# Substitutions in a nanobody against a MarR family regulator

The target was a MarR family transcriptional regulator from Pseudomonadota.

Target sequence: MPPKHNPLKLNPLQMKTLVLFQELARHPESSSPLDSGDVFLSQLPHPHGNHFHVGHKVALSKDASGLTNQAVWTVLERKGLIKASFPVAVTLTAAGIAYDTGIADQILHGSDH

Starting nanobody, numbered sequentially along the chain: EVQLVESGGGVVQPGGSLRLSCAASGFTISRNLMYWYRQAAGIERELIASILPSGRTMYVDSVKGRFTISRDNSENTMYLQMNSLRAEDTGLYYCATFLRRRGRVRQVWGQGTLVTVSS

Modelled complex:
């Protein structure tokens, strides 16, 4: 029986990283929509403390280690979810934008203030 | 009118150096994320480096340690210093940016400048 979420069987770090890319893609300050429907991301966060802002949401820095992990980007690209220019920029494909990880609410939290 | 013009390409031996220039007009490079791309024959353009408005630079692994972006804000010009050149660095080099106008994102490219690394 196929799972309801995560149909390509991404591991936890790959899923967390994709969730962060997906949230960045929703915000015009951090994304450049292309004519193809893909979304170019070039201002990736560099967490310094134990948490950081992604648009109006908050994420824990421990969940962002995939942003600097080349193997994570390679798998996401091989599975058609991104086009990678590690570590400079990433383009989310239509499949990457629509991918249901099932864990977005665990990673992205409401802003505290 | 928004324009990017690359220059400084040429023929160089392996191990040599070149400095490329990207002159911008119609916008301010220091307020925009700027990129260098390259394109080898028969391959899609490859993003190789970026410089943020803050001045922070990022490079793909294949050029890291050999290539350096800089800019001269008074001349509205970005540079790419390429050292320790290899045959696989041969290609057409472009500078690029994305600009927001009327809520739309527009890619801006130069014409490219050719770099040939051959013995």
């Amino acid at each position: 029986m196929p799972p309801k979420h995560n149909p390509l069987k991404l591991n936890p770090l790959q899923m967390k990283t994709l969730v962060l890319f997906q949230e960045l893609a929703r915000h015009p300050e951090s994304s450049s929509p292309l004519d193809s429907g893909d979304v170019f991301l070039s201002q990736l966060p560099h967490p310094h403390g134990n948490h950081f802002h992604v648009g109006h949401k908050v994420a824990l820095s421990k969940d962002a280690s995939g942003l600097t992990n080349q193997a994570v980007w390679t798998v996401l690209e091989r599975k058609g979810l991104i086009k990678a220019s590690f570590p400079v920029a990433v383009t989310l494909t239509a499949a990457g934008i629509a991918y249901d990880t099932g864990i977005a609410d665990q990673i992205l939290h409401g802003s505290d203030h | 009118e928004v324009q990017l013009v690359e220059s400084g390409g040429g023929v160089v031996q392996p191990g040599g150096s070149l400095r490329l220039s990207c002159a911008a007009s119609g916008f301010t490079i220091s307020r925009n994320l700027m990129y260098w791309y390259r394109q080898a024959a028969g391959i899609e353009r490859e993003l190789i480096a970026s410089i943020l408005p803050s001045g922070r630079t990022m490079y793909v692994d294949s050029v890291k340690g050999r290539f350096t972006i800089s800019r001269d804000n008074s001349e509205n010009t970005m540079y790419l210093q390429m050292n320790s050149l290899r045959a696989e660095d041969t290609g057409l080099y472009y500078c690029a940016t994305f600009l927001r106008r009327r809520g739309r994102v527009r890619q801006v490219w130069g014409q490219g400048t050719l770099v040939t690394v051959s013995s």

All structures and effects described here were computed, and none was measured in an experiment.

## Round 1: M to L at position 58

The binder's M58, in CDR2, lay against target P87 and V88 and was changed to leucine. Against the target, this variant was predicted to perform better than the starting design, and it became the incumbent, the design on which further substitutions were made. L58 kept the contact with V88 but not with P87. A less flexible hydrophobic side chain may have settled against the valine at a lower cost.

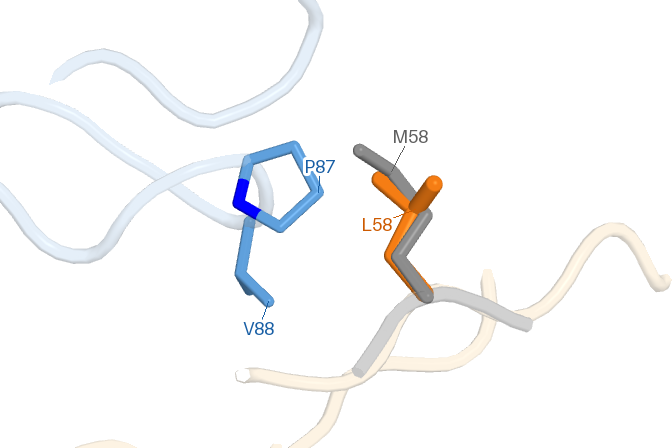
M to L at position 58 beside target P87 and V88, with the old side chain in gray, the new one in orange and target residues in blue. Dashes in these pictures mark polar contacts in a single prediction; the text counts only contacts that most of the models share.

## Round 2: F to L at position 98

Leucine replaced the binder's F98, a CDR3 residue that rested on target S32, L34 and F40. With this substitution, the modelled hold on the target loosened greatly, and the incumbent stayed. The variant could not be placed reliably on the target. Leucine is hydrophobic too, but it probably lacked the broad, flat surface needed to cover this patch.

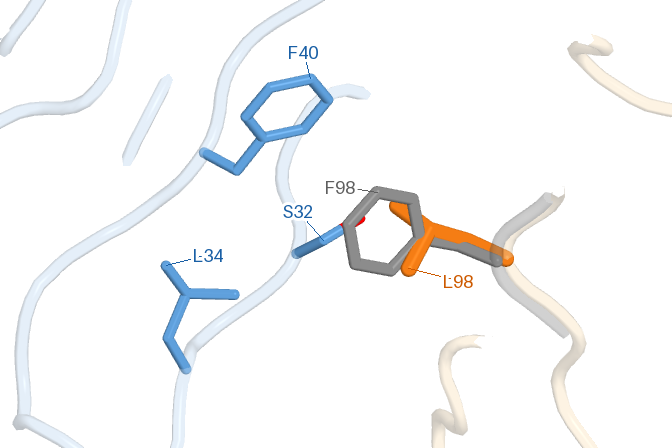
F to L at position 98, overlaid on the incumbent's pose, with target S32, L34 and F40.

## Round 3: R to L at position 56 and R to S at position 100

Two binder arginines changed together. R56 in CDR2, which grazed target H46, became leucine. R100 in CDR3, which lay against target P28 and hydrogen-bonded to its backbone, became serine.

In the predictions, the pair seemed highly unfavorable to binding, and it was dropped. No dependable structure of the complex emerged. Serine was probably too short to reach the P28 backbone, although the loss could not be divided between the two substitutions.

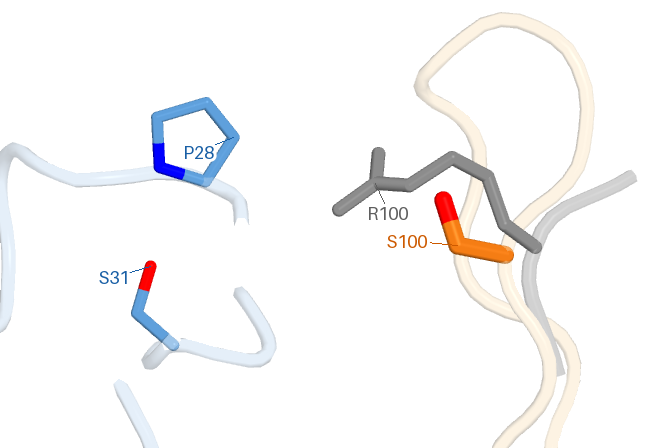
R to S at position 100, overlaid on the incumbent's pose, with target P28 and S31.

## Round 4: R to Q at position 100 and V to I at position 105

In the binder's CDR3, glutamine replaced R100, the hydrogen-bond partner of target P28, and isoleucine replaced V105, which sat against target S32 and P33. The change hurt predicted binding badly and was not kept. The binding geometry became uncertain. Glutamine lacks arginine's reach and charge, and isoleucine adds bulk, so either could have disturbed the loop's fit.

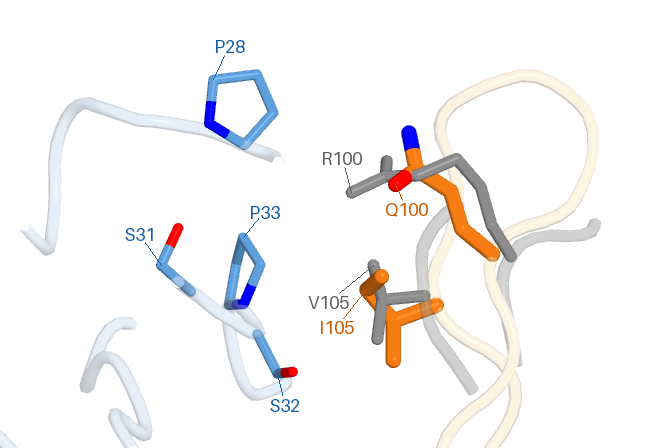
R to Q at position 100 and V to I at position 105, overlaid on the incumbent's pose, with target P28, S31, S32 and P33.

## Round 5: L to A at position 52

The binder's L52, in CDR2, had no consistent contact with the target and was shortened to alanine. The prediction was that recognition of the target would improve greatly, and A52 joined L58 in the incumbent.

A52 only brushed target Q43, which hardly explained so large a gain. One possibility was that the bulkier leucine had hindered the approach of CDR2 to that glutamine.

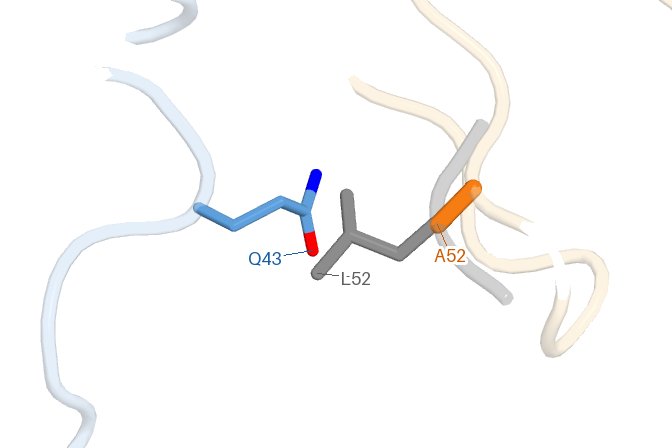
L to A at position 52, with target Q43.

## Round 6: Y to E at position 59 and F to D at position 98

Glutamate replaced the binder's Y59, a CDR2 residue that skimmed target F86, P87 and V88, and aspartate replaced its F98, which covered target S32, L34 and F40. Set against the incumbent, the variant was a far weaker predicted binder and was discarded.

Its position on the target was unresolved. Burying a charge beside L34 and F40 would probably be costly, but the loss of the tyrosine may also have contributed.

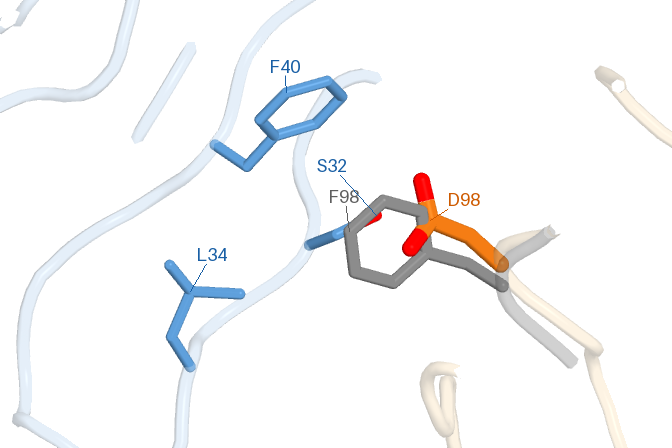
F to D at position 98, overlaid on the incumbent's pose, with target S32, L34 and F40.

## Round 7: S to L at position 50 and L to Y at position 58

In the binder's CDR2, S50 lightly touched target Q43 and V88, and L58 leaned on the same valine. They became leucine and tyrosine, respectively. Against the target, the variant was computed to perform far worse than the incumbent, which was retained. No trustworthy binding arrangement was found. Enlarging two side chains near V88 may have overcrowded that part of the interface.

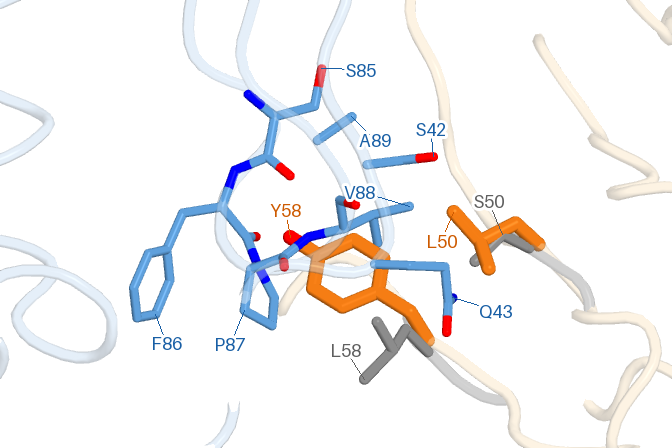
S to L at position 50 and L to Y at position 58, overlaid on the incumbent's pose, with target S42, Q43 and S85 through A89.

## Round 8: S to Q at position 50

The binder's S50, with its faint contacts to target Q43 and V88, was now changed alone, to glutamine. With this substitution, the predicted grip on the target loosened sharply, so serine stayed.

Q50 hydrogen-bonded to the backbone of target S42 and pressed against V88, while binder R56 came to rest on target H46. These added contacts did not explain the loss. The longer side chain perhaps displaced CDR2 from a better fit.

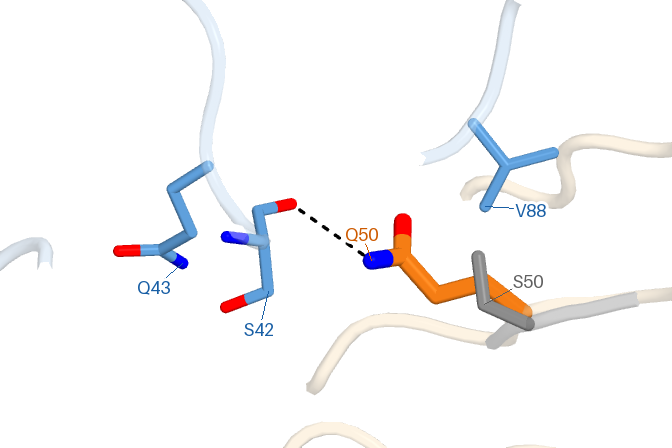
S to Q at position 50, with target S42, Q43 and V88.

## Round 9: L to F at position 58 and Y to F at position 59

Phenylalanine replaced both the binder's L58, which contacted target V88, and its Y59, at the fringe of target F86, P87 and V88. Placed in the incumbent, the pair appeared strongly unfavorable to modelled binding and was set aside. The variant had no well-defined placement. A rigid ring may have fitted poorly at position 58, or the tyrosine hydroxyl may have mattered at position 59.

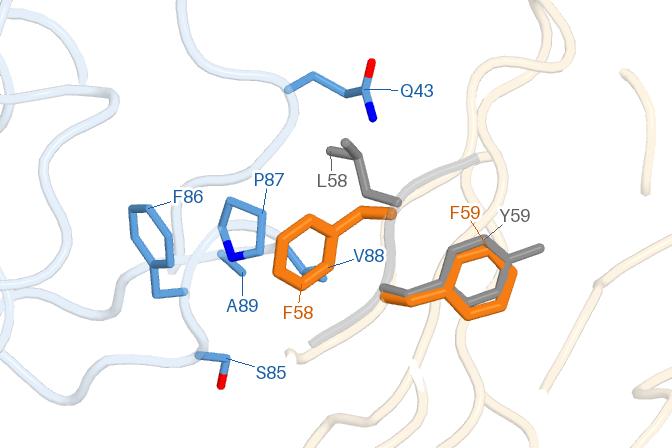
L to F at position 58 and Y to F at position 59, overlaid on the incumbent's pose, with target Q43 and S85 through A89.

## Round 10: L to R at position 58 and V to G at position 105

The binder's L58, next to target V88, became arginine, and its V105, next to target S32 and P33, became glycine. The change severely hurt computed binding, and the incumbent stood. The new contacts could not be established with confidence. Arginine brought charge to a nonpolar contact and glycine removed a side chain from another, so either could have been responsible.

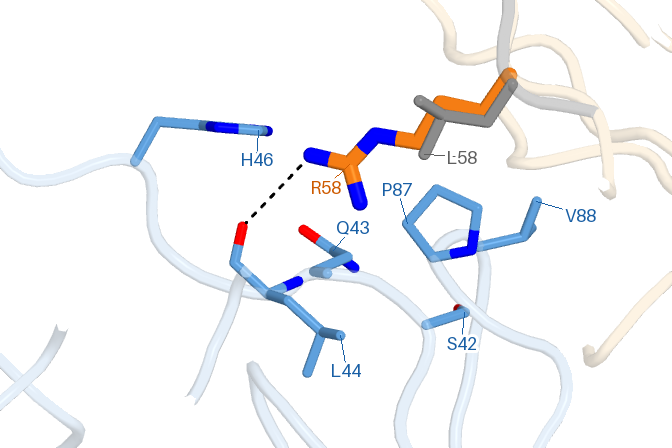
L to R at position 58, with target S42, Q43, L44, H46, P87 and V88.

## Round 11: R to H at position 56

Histidine replaced the binder's R56, which in this incumbent made only glancing contact with target Q43. Recognition of the target was expected to deteriorate greatly with this substitution, and arginine was kept. H56 had no persistent contact with the target. So faint a lost contact did not account for the result, though arginine's length or positive charge may have been useful here.

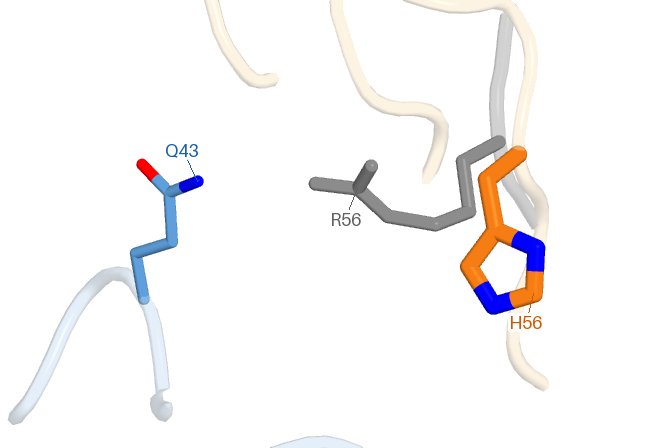
R to H at position 56, with target Q43.

## Round 12: F to P at position 98

The binder's F98, still seated on target S32, L34 and F40, was changed to proline. Compared with the incumbent, the variant was predicted to be a much weaker binder and was not carried forward. It gave no reliable complex. Proline removes the aromatic ring and constrains the backbone, so it may have both uncovered the patch and distorted the base of CDR3.

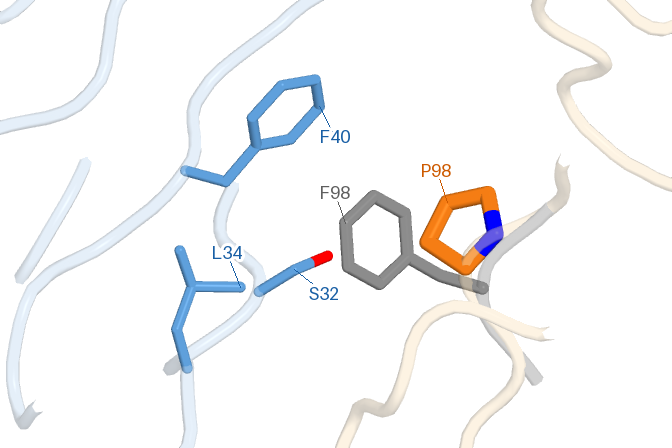
F to P at position 98, overlaid on the incumbent's pose, with target S32, L34 and F40.

## Round 13: F to L at position 98

Leucine again replaced the binder's F98 over target S32, L34 and F40, this time in a binder carrying A52. Against the target, the variant performed far worse than the incumbent in the predictions, and F98 remained. Its placement was again uncertain. Together with the proline result, this suggested that the patch needed a large, flat side chain and that hydrophobicity alone was insufficient.

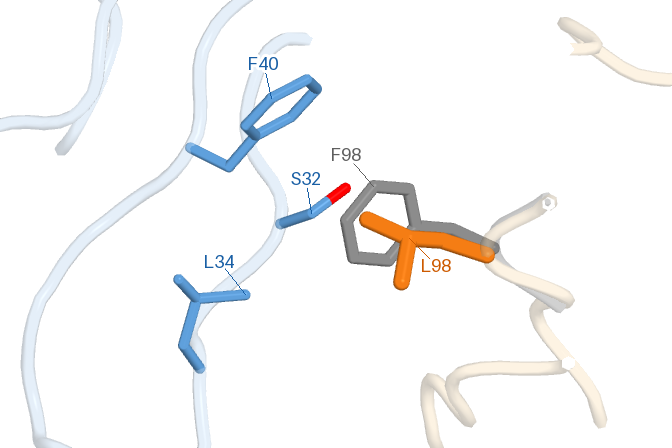
F to L at position 98, overlaid on the incumbent's pose, beside target S32, L34 and F40.

## Round 14: Y to G at position 59

The binder's Y59, in marginal contact with target F86, P87 and V88, was reduced to glycine. With this substitution, the computed hold on the target slackened greatly, and the incumbent was unchanged.

No convincing bound structure was obtained. The light contacts of Y59 offered little explanation. The tyrosine may have supported the binder strand carrying L58 and V60, which glycine would have made more flexible.

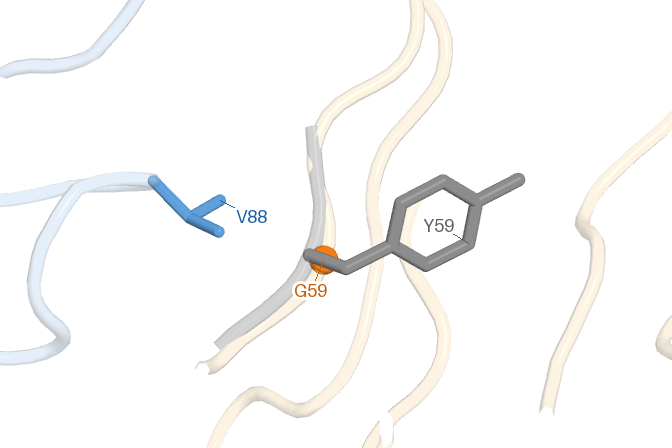
Y to G at position 59, overlaid on the incumbent's pose, with target V88.

## Round 15: R to Q at position 100

The binder's R100, hydrogen-bonded to the backbone of target P28, became glutamine with no accompanying change. This substitution seemed very unfavorable to predicted binding and was rejected. The variant could not be positioned with any certainty. Glutamine can also donate hydrogen bonds, so the site probably depended on arginine's longer reach or its charged guanidinium group.

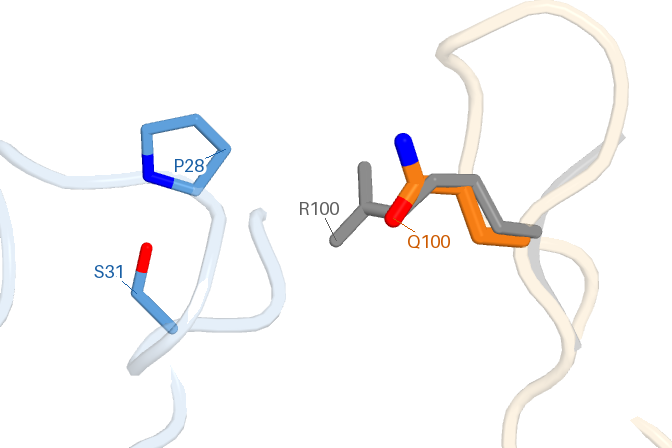
R to Q at position 100, overlaid on the incumbent's pose, with target P28 and S31.

## Round 16: L to I at position 33 and R to Y at position 104

Isoleucine replaced the binder's L33, a CDR1 residue lying against target Q43, and tyrosine replaced its R104, a CDR3 residue with no lasting target contact. The change helped predicted binding, and both substitutions entered the incumbent.

I33 still met Q43, while Y104 made no regular contact. Elsewhere in the binder, S50 and the backbone of R56 gained hydrogen bonds to Q43, and A52 settled against it. The gain probably arose around this glutamine, but this round alone could not credit either substitution.

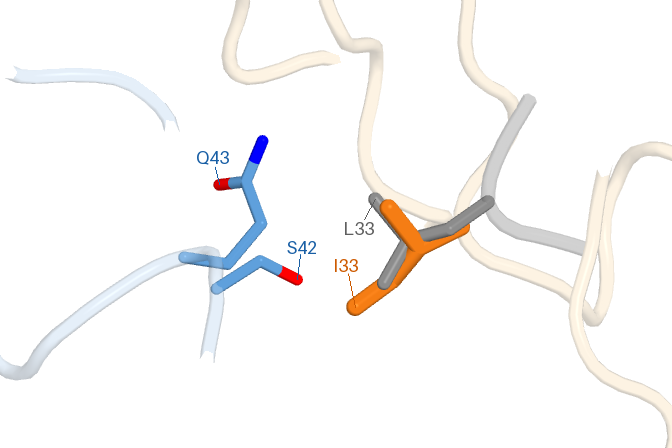
L to I at position 33, with target S42 and Q43.

## Round 17: I to L at position 33

The binder's I33, resting on target Q43, was returned to leucine while Y104 stayed in place. Recognition of the target was predicted to deteriorate steeply, so isoleucine was retained.

L33 still touched Q43, but the hydrogen bonds to it from binder S50 and the R56 backbone disappeared, as did one from R56 to the backbone of target L44. This comparison isolated position 33. Isoleucine branches closer to the backbone than leucine, and that shape may have held Q43 where CDR2 could bond to it.

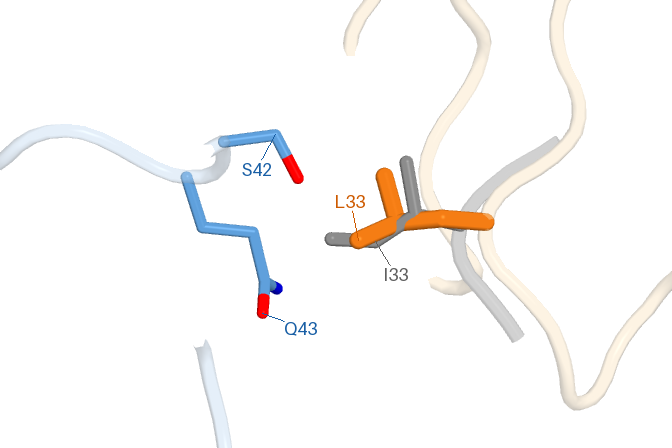
I to L at position 33, with target S42 and Q43.

## Round 18: I to F at position 33

Phenylalanine replaced the binder's I33 at its contact with target Q43. Set against the incumbent, the variant was a weaker binder in the predictions and was not adopted.

F33 lay against Q43, and binder R56 gained a hydrogen bond and close contact with target H46. However, Q43 lost its hydrogen bonds with binder S50 and the R56 backbone, along with its contact with binder A52. The ring probably disturbed the fit around Q43, and the H46 contacts did not appear to make up for it.

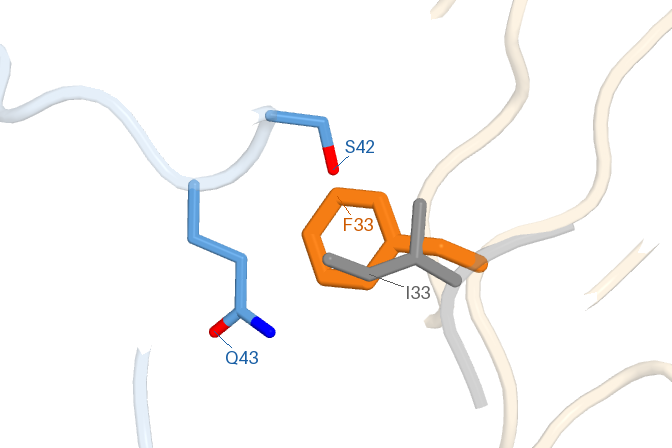
I to F at position 33, with target S42 and Q43.

## The final design

The best design was the incumbent from round 16, predicted to bind far better than the start and modelled with a confident interface. It carried L to I at position 33, L to A at position 52, M to L at position 58 and R to Y at position 104.

Final sequence: EVQLVESGGGVVQPGGSLRLSCAASGFTISRNIMYWYRQAAGIERELIASIAPSGRTLYVDSVKGRFTISRDNSENTMYLQMNSLRAEDTGLYYCATFLRRRGYVRQVWGQGTLVTVSS

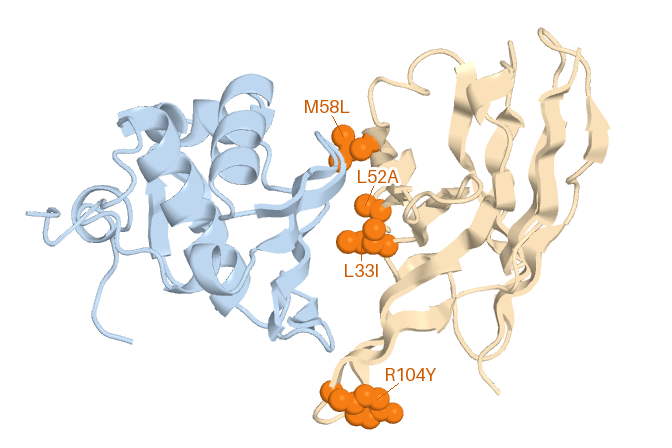
The whole final complex, with the target in pale blue, the binder in pale orange and the side chains that differ from the start as orange spheres.

## What this target wanted from a binder

The predictions favored a close fit around target Q43. On the binder, this meant isoleucine at position 33, small residues at 50 and 52 (serine to hydrogen-bond, alanine to make contact), and arginine at 56, which also reached the backbone of target L44. Leucine suited position 58, against target Q43 and V88, with tyrosine retained at 59.

In CDR3, the predictions favored an aromatic ring at position 98 over target S32, L34 and F40, and arginine at 100 to bond with the backbone of target P28 and S31. Binder V105 supplied a small hydrophobic contact with target S32 and P33, though it was never changed alone, and Y104 showed no benefit of its own.

Three binder residues in the interface were never varied. Y35 met target F40 and hydrogen-bonded to S42, framework L47 lay against target F40, S85, V88 and A89, and framework V60 touched target S85.

The predictions argued against losing the binder's ring at 98, shortening either arginine at 56 or 100, enlarging 50 or 52, placing glycine at 59, or using leucine or phenylalanine at 33. Aromatic or charged residues at 58 also fared poorly, though they were tried only alongside other substitutions. Overall, the predictions favored side chains of closely matched shape, and an added contact did not by itself make a better design.